Biochemist: The target is a bacterial sulfurtransferase of the TusA family: MSFLDITGDVCPMTLVRVRMALEQVGPGQELEILMAPGEPVASIPRTLRDEGHEVVSVERDGGAFRVRVRKKA

The starting binder is this nanobody: QVQLQESGGGLVQAGGSLRLSCAVSGSTFSPDDMGWYRQAPGKQREFVASITSGGITLYRDSVKGRFTISRDNAKNTVYLQMNSLKPEDTAVYYCNALVIYGYDVTGIKLYWGQGTQVTVSS

Modelled complex:
């Protein structure tokens, strides 16, 4: 499972980095993303689902959120 | 209707301090996370600090050690103590509140305040 930490990034670099990471992930494989509370966790999972990916889980990791996304077929 | 109201902004000299406050109204529940973002002219809004209802904090690296976030759960109010201010801290500071109705793509709701200006002169 691939991992990406975007807790230090600002919009729109957050989504750009997520999309770049997903390009390196095979269909049906997962990417785990660590992101800040607030804007990233409120928008990125929905955006990825709207693009056809599966949001497998959204979980807390301390003050941040850990999001698992399965790349669309 | 959930509303957030910031206060405490203003003009301060470099090296000075300010304390921001943000109160949440229009809700019968305490937000899961409260925090601050900031936006300088011509730049994107960036994360500053957050605090969970249990007191777990997260800070942007450039403010760590200078800024302290705290909250009063009984008042649904978050505070940002800003010390050792630099001209680079000049921005509109936005309070936010995150409410988690469920851990899925539709269960996380984000509310924003209208912002308060912080100006740090050299």
């Amino acid at each position: 499972m691939s991992f990406l930490d975007i807790t230090g990034d600002v919009c729109p670099m957050t989504l750009v980095r997520v999309r770049m990471a997903l390009e390196q992930v095979g269909p049906g494989q997962e990417l785990e993303i660590l992101m800040a509370p607030g804007e990233p966790v409120a928008s990125i999972p929905r955006t990825l689902r709207d693009e056809g990916h599966e949001v497998v889980s959204v979980e807390r990791d301390g003050g941040a959120f850990r999001v698992r996304v399965r790349k669309k077929a | 209707q959930v509303q957030l109201q910031e206060s405490g902004g203003g003009l301060v000299q470099a090296g000075g301090s300010l304390r921001l406050s943000c109160a949440v109204s229009g809700s019968t529940f305490s937000p899961d996370d409260m925090g601050w973002y900031r936006q300088a002219p011509g730049k994107q809004r960036e994360f500053v600090a957050s605090i969970t209802s249990g007191g777990i904090t997260l800070y942007r690296d450039s403010v760590k050690g200078r800024f302290t976030i705290s909250r009063d759960n009984a008042k649904n109010t978050v505070y940002l103590q800003m010390n050792s201010l630099k001209p680079e801290d000049t921005a509109v500071y936005y309070c936010n509140a995150l409410v988690i109705y469920g851990y899925d793509v539709t269960g996380i709701k984000l509310y924003w305040g209208q912002g308060t200006q912080v100006t740090v002169s050299s």

Structural biologist: Every structure and outcome here is a computer prediction, not a measurement of binding.

Biochemist: Numbering sequentially along each chain, what does p.Thr52Ser/p.Ile56Thr do in the binder's CDR2?

Structural biologist: The calculation favors it, making it the reference, our best design so far. Ser52 still grazes target Arg60, and Thr56 keeps the contact with target Gly62. Binder Ser50 and Leu58 gain packing, so smaller side chains may let CDR2 settle closer.

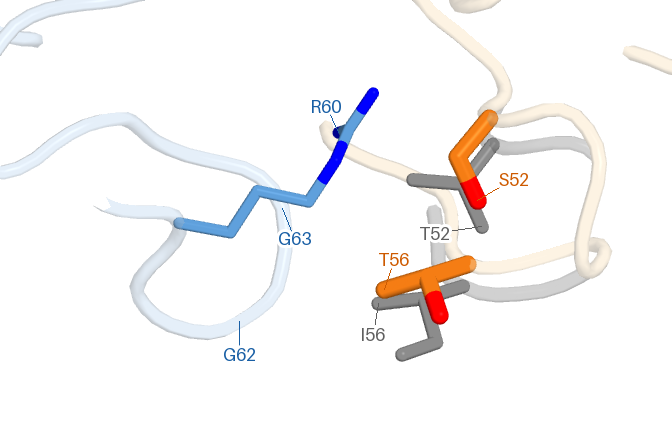
Mutations p.Thr52Ser/p.Ile56Thr near target Arg60, Gly62 and Gly63, with old side chains gray, new ones orange and target residues blue. Only one of the repeated predictions is pictured each time, with dashes for its possible hydrogen bonds; the text goes by what most predictions agree on, which may be fewer bonds.

Biochemist: And p.Ser50His/p.Thr57Asn, also in CDR2?

Structural biologist: That is disfavored. His50 still meets target Pro37, but Asn57 loses a faint contact with target Gly63. Framework Tyr37 and Gln44 lose hydrogen bonds to the target backbone, suggesting a wider disturbance.

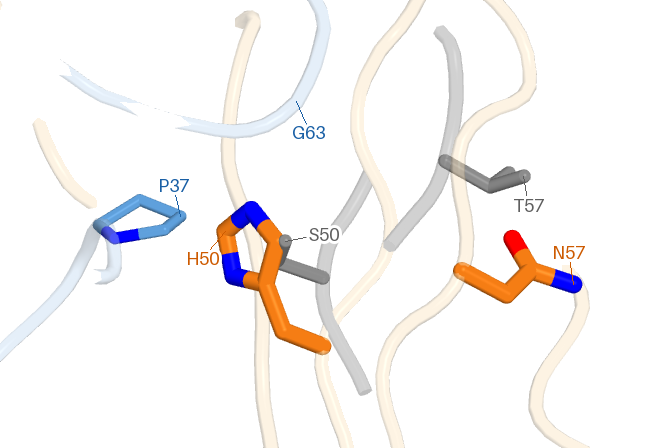
Mutations p.Ser50His/p.Thr57Asn with target Pro37 and Gly63.

Biochemist: What about p.Asp33Thr/p.Tyr103Gln, in CDR1 and CDR3?

Structural biologist: It is strongly disfavored, and no reliable complex emerges. In the reference, Asp33 forms a salt bridge with target Arg60, which neutral threonine cannot replace. That seems the likelier cause, since Tyr103 has no consistent contact there.

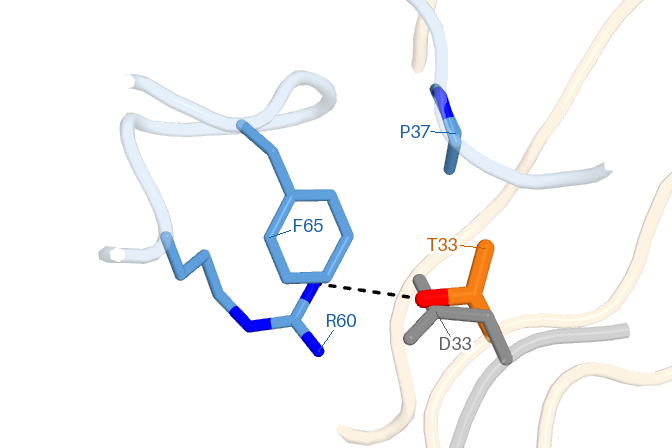
Mutation p.Asp33Thr with target Pro37, Arg60 and Phe65.

Biochemist: How does p.Ser52Arg/p.Leu58Ala fare?

Structural biologist: The calculation weighs heavily against it and cannot place the binder confidently. Arg52 could bring positive charge near target Arg60, while alanine shortens the leucine that lies against target Ala36 and Gly63. Either might be responsible.

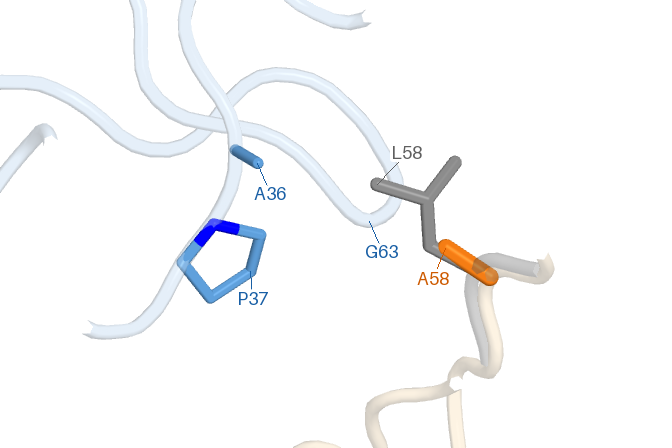
Mutation p.Leu58Ala, overlaid on the reference pose, with target Ala36, Pro37 and Gly63.

Biochemist: In CDR3, what comes of p.Tyr103Met/p.Val105Tyr?

Structural biologist: The calculation is about indifferent, so the reference stays. Met103 only brushes target Val58. Tyr105 covers the same target patch as valine, namely Pro45, Arg46, Arg49 and Val55, trading a backbone hydrogen bond to Arg46 for a hydrogen bond to Arg49. The patch apparently has room for a ring.

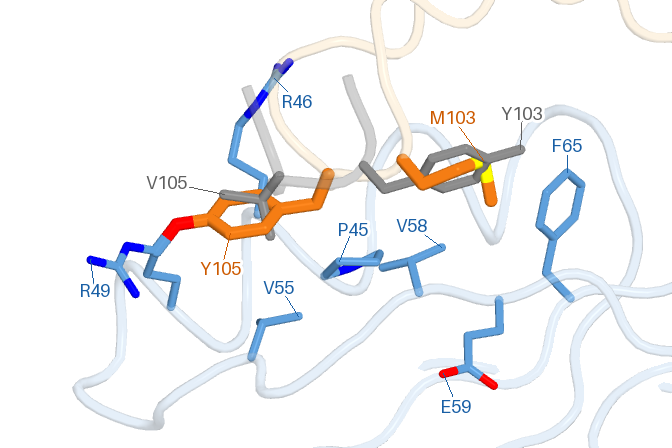
Mutations p.Tyr103Met/p.Val105Tyr with target Pro45, Arg46, Arg49, Val55 and Val58.

Biochemist: And p.Ser52Gly/p.Leu110Lys?

Structural biologist: This pair is sharply disfavored, leaving the binding mode uncertain. In the reference, CDR3's Leu110 rests on target Gly38, Glu39 and Ala42. Lysine may fit there poorly despite the nearby glutamate, or glycine may loosen CDR2.

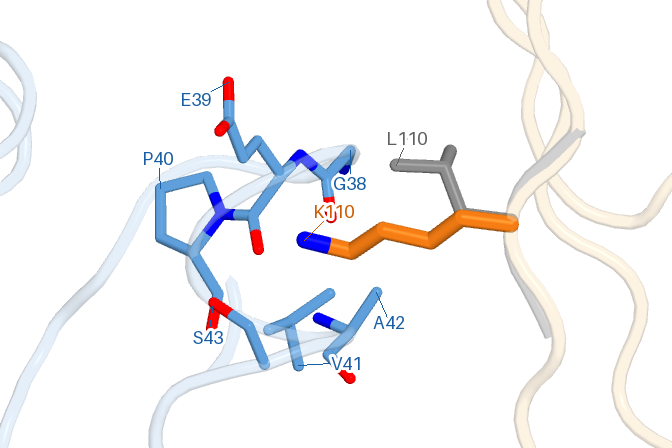
Mutation p.Leu110Lys, overlaid on the reference pose, with target Gly38, Glu39 and Ala42.

Biochemist: What happens with p.Val105Pro/p.Lys109Glu in CDR3?

Structural biologist: It is favored and becomes the reference. Pro105 keeps valine's packing, though not its backbone hydrogen bond, and may stiffen the loop. Glu109 lightly touches target Arg46, where a negative charge plausibly suits better than lysine. Binder Phe47 and Leu98 also gain contact with target Pro37.

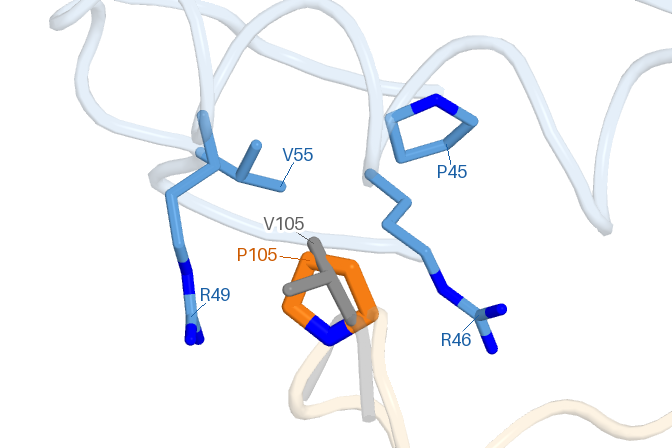
Mutation p.Val105Pro with target Pro45, Arg46, Arg49 and Val55.

Biochemist: Staying in that loop, p.Leu98Ala/p.Leu110Ile?

Structural biologist: The calculation strongly disfavors it, finding no dependable arrangement. Leu98 lies against target Pro37, Gly38, Val41 and Phe65, a largely nonpolar surface that alanine probably cannot fill. Isoleucine's earlier branching could also spoil the fit at 110.

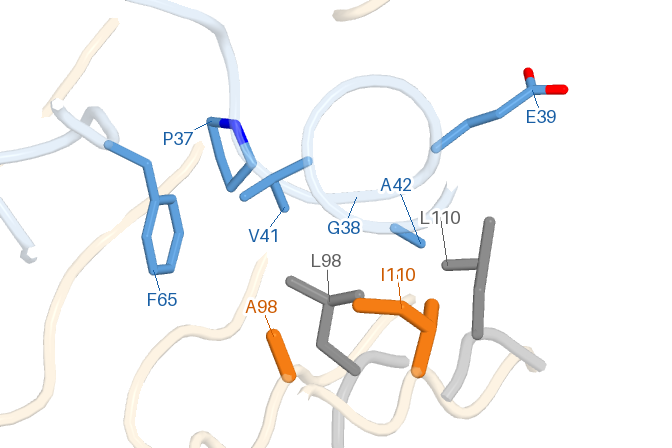
Mutations p.Leu98Ala/p.Leu110Ile with target Pro37, Gly38, Glu39, Val41, Ala42 and Phe65.

Biochemist: What of p.Thr57Leu/p.Ile108Trp?

Structural biologist: It is disfavored by a wide margin. Leu57 grazes target Gly63 as threonine does. In CDR3, Trp108 reaches target Val58 and Phe65 but gives up Ala42 and the backbone hydrogen bond to Arg46. Binder Leu98 loses much of its packing, perhaps crowded out by the large ring.

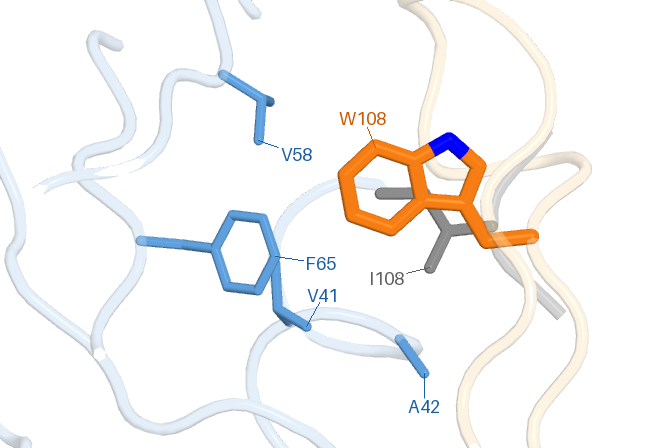
Mutation p.Ile108Trp with target Val41, Ala42, Val58 and Phe65.

Biochemist: And p.Pro105Ser/p.Thr106Pro?

Structural biologist: Moving the proline along is heavily disfavored. Both new residues make backbone hydrogen bonds to target Arg49, and Pro106 meets target Ser57 and Val58. However, neither takes over Pro105's packing around target Pro45, which may matter more.

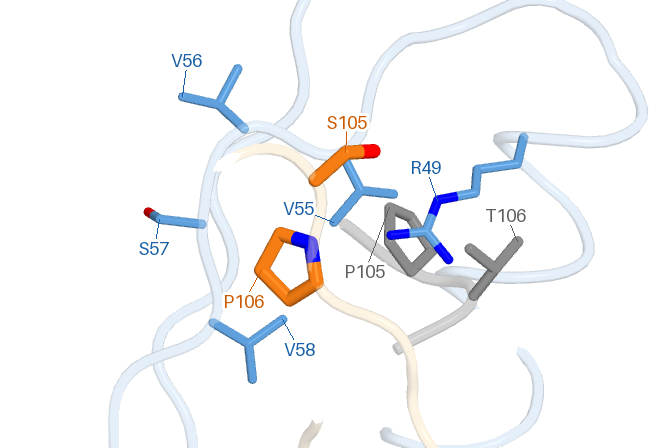
Mutations p.Pro105Ser/p.Thr106Pro, with the old binder overlaid on the new pose, near target Arg49, Val55, Ser57 and Val58.

Biochemist: How about two aromatics in CDR3, p.Ile100Phe/p.Leu110Tyr?

Structural biologist: The calculation comes down firmly against them, a large setback. Each keeps its predecessor's partners, including target Phe65 for position 100. Yet framework Tyr37 and Trp112 lose their hold on target Glu39, so the added bulk may push the framework away.

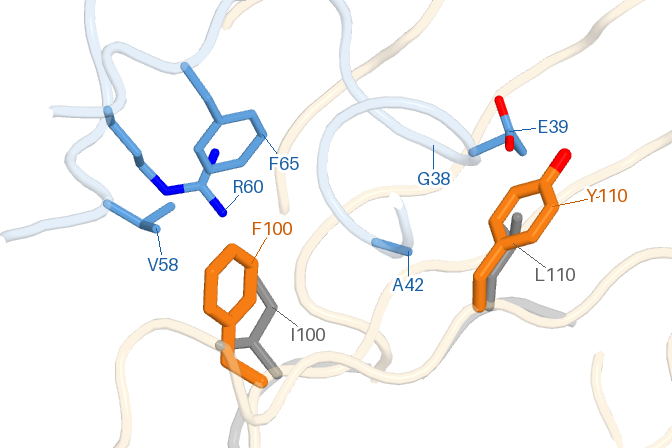
Mutations p.Ile100Phe/p.Leu110Tyr with target Gly38, Glu39, Ala42 and Phe65.

Biochemist: What does p.Leu98Thr/p.Ile108Trp give?

Structural biologist: This round is also strongly disfavored. Of leucine's contacts, Thr98 retains only a trace with target Gly38, and Trp108 again loses the backbone bond to target Arg46. Tryptophan recurs in two poor variants, making it suspect, though it never appears alone.

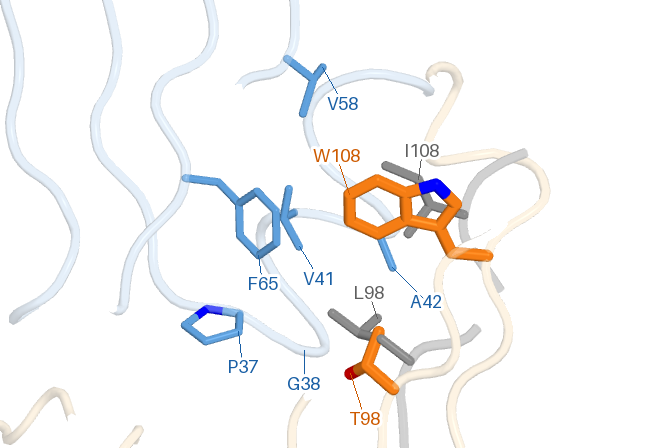
Mutations p.Leu98Thr/p.Ile108Trp with target Pro37, Gly38, Val41, Ala42, Val58 and Phe65.

Biochemist: And p.Asp33Val/p.Pro105Glu?

Structural biologist: It is markedly disfavored, with no trustworthy docking. Valine cannot pair with target Arg60, echoing the threonine result. Glu105 might complement the target's arginines, but it puts a charge against nonpolar Pro45 and Val55 as well.

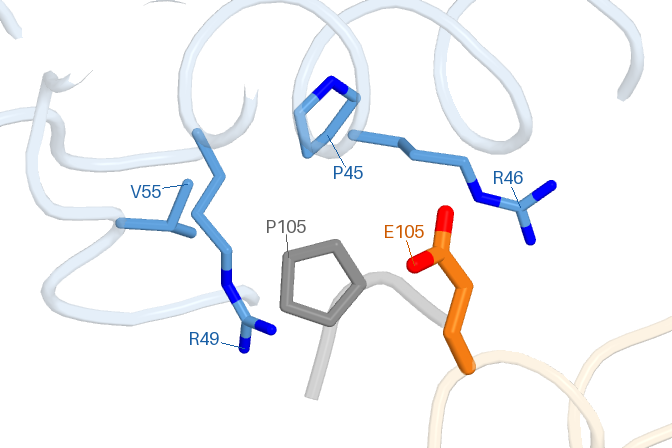
Mutation p.Pro105Glu, overlaid on the reference pose, with target Pro45, Arg46, Arg49 and Val55.

Biochemist: What about trimming, with p.Ser50Gly/p.Ile108Val?

Structural biologist: The calculation has no real preference, and the reference stands. Gly50 touches target Pro37 more lightly. Val108 loses target Val41 but keeps Ala42 and the backbone bond to Arg46, so a smaller branched residue seems tolerated.

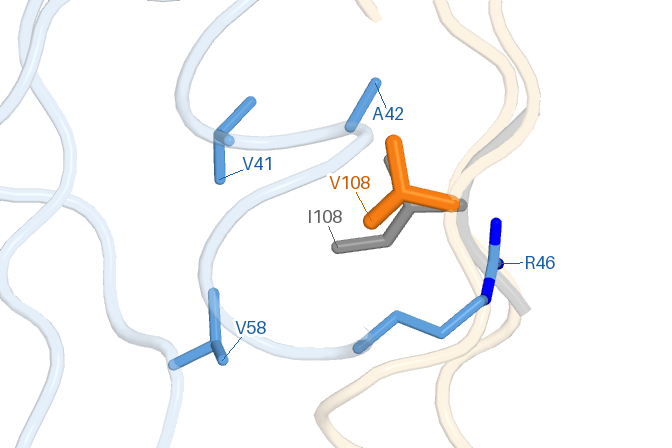
Mutation p.Ile108Val with target Val41, Ala42, Arg46 and Val58.

Biochemist: How does p.Val99Tyr/p.Tyr103Gly turn out in CDR3?

Structural biologist: It is favored, giving a new reference. Position 99 makes no lasting target contact either way, and Gly103 gives up the packing that Tyr103 now has on target Val58 and Phe65. The contacts don't explain the gain, though glycine might ease the loop's turn.

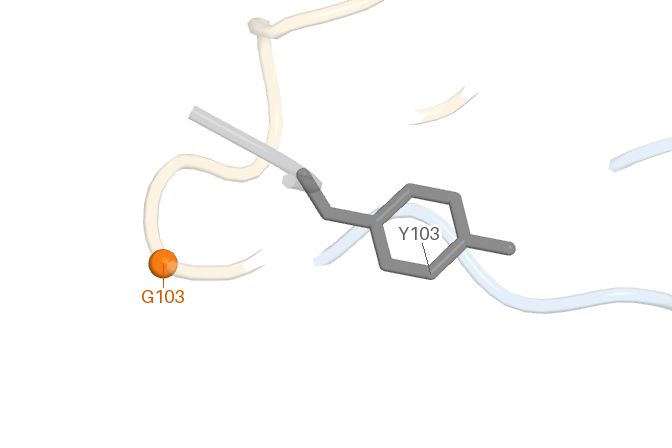
Mutation p.Tyr103Gly, with the old binder overlaid on the new pose and no target residue near enough to draw.

Biochemist: And p.Ser50Met/p.Ile100Trp?

Structural biologist: That is disfavored by a long way. Met50 adds contact with target Gly63 and Trp100 with target Val58, but binder Gln44, Phe47 and Leu58 each lose a contact. The larger side chains may prop the surfaces apart.

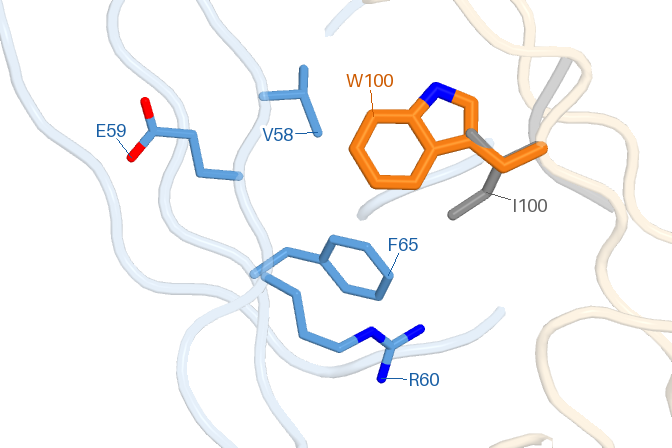
Mutation p.Ile100Trp with target Val58, Arg60 and Phe65.

Biochemist: What follows from p.Phe29Arg/p.Leu98Met?

Structural biologist: The calculation favors it, and it is carried forward. Position 29, in CDR1, has no stable target contact before or after. Leu98 meets only target Gly38 in the outgoing reference, whereas Met98 reaches Pro37, Val41 and Phe65. Its flexible nonpolar chain is the likelier contributor, though the two mutations aren't separated.

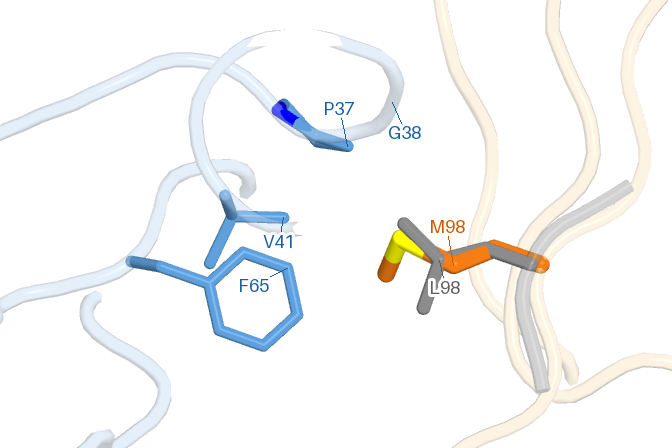
Mutation p.Leu98Met with target Pro37, Gly38, Val41 and Phe65.

Biochemist: And p.Thr106Gln/p.Gly107Leu?

Structural biologist: It is disfavored. By now Thr106 covers target Pro45, Arg46, Arg49 and Val55, hydrogen bonding to both arginines, whereas Gln106 contacts only Val58. Leu107 loses glycine's light touch on target Arg46. Binder Asp104's salt bridge to target Arg49 also goes, suggesting a rearranged loop.

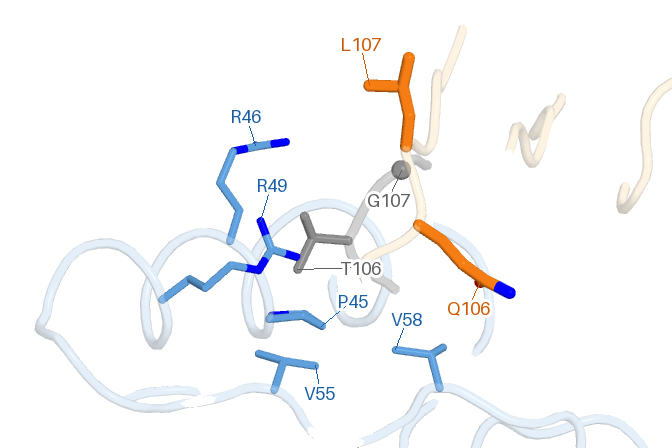
Mutations p.Thr106Gln/p.Gly107Leu with target Pro45, Arg46, Arg49, Val55 and Val58.

Biochemist: Which design comes out best overall?

Structural biologist: The one carrying p.Phe29Arg/p.Thr52Ser/p.Ile56Thr/p.Leu98Met/p.Val99Tyr/p.Tyr103Gly/p.Val105Pro/p.Lys109Glu. The calculation favors it strongly over the start and is confident of its interface.

Its sequence is: QVQLQESGGGLVQAGGSLRLSCAVSGSTRSPDDMGWYRQAPGKQREFVASISSGGTTLYRDSVKGRFTISRDNAKNTVYLQMNSLKPEDTAVYYCNAMYIYGGDPTGIELYWGQGTQVTVSS

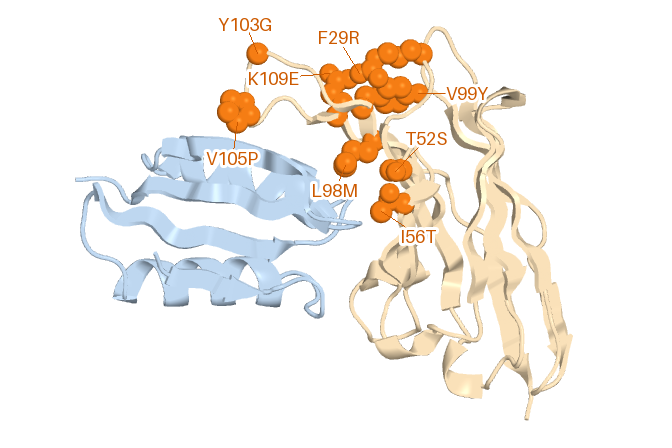
The final complex, with the target pale blue, the binder pale orange and side chains that differ from the start as orange spheres.

Biochemist: So what does this target want from a binder?

Structural biologist: The predictions favor moderately sized nonpolar side chains at the center: binder Met98 and Ile100 against target Phe65, isoleucine or valine at 108 against target Ala42, and Leu110 beside it. Around them, binder Asp33, Asp104 and Arg45 pair with target Arg60, Arg49 and Glu39, respectively. Binder Pro105 and Thr106 cover the target from Ser57 to the Pro45 helix, while framework Tyr37 and Phe47 hold the stretch around target Pro37. CDR2 does well with small residues at 50, 52 and 56, and with Leu58 retained.

Since every mutation comes paired, the cautions are inferences. The predictions argue against removing Asp33's charge, shortening residue 98, putting aromatic bulk at 100 or 108, replacing Leu110, or enlarging residue 50. They also favor leaving Thr106 and Gly107 alone, along with the loop's backbone hydrogen bonds to target Arg46.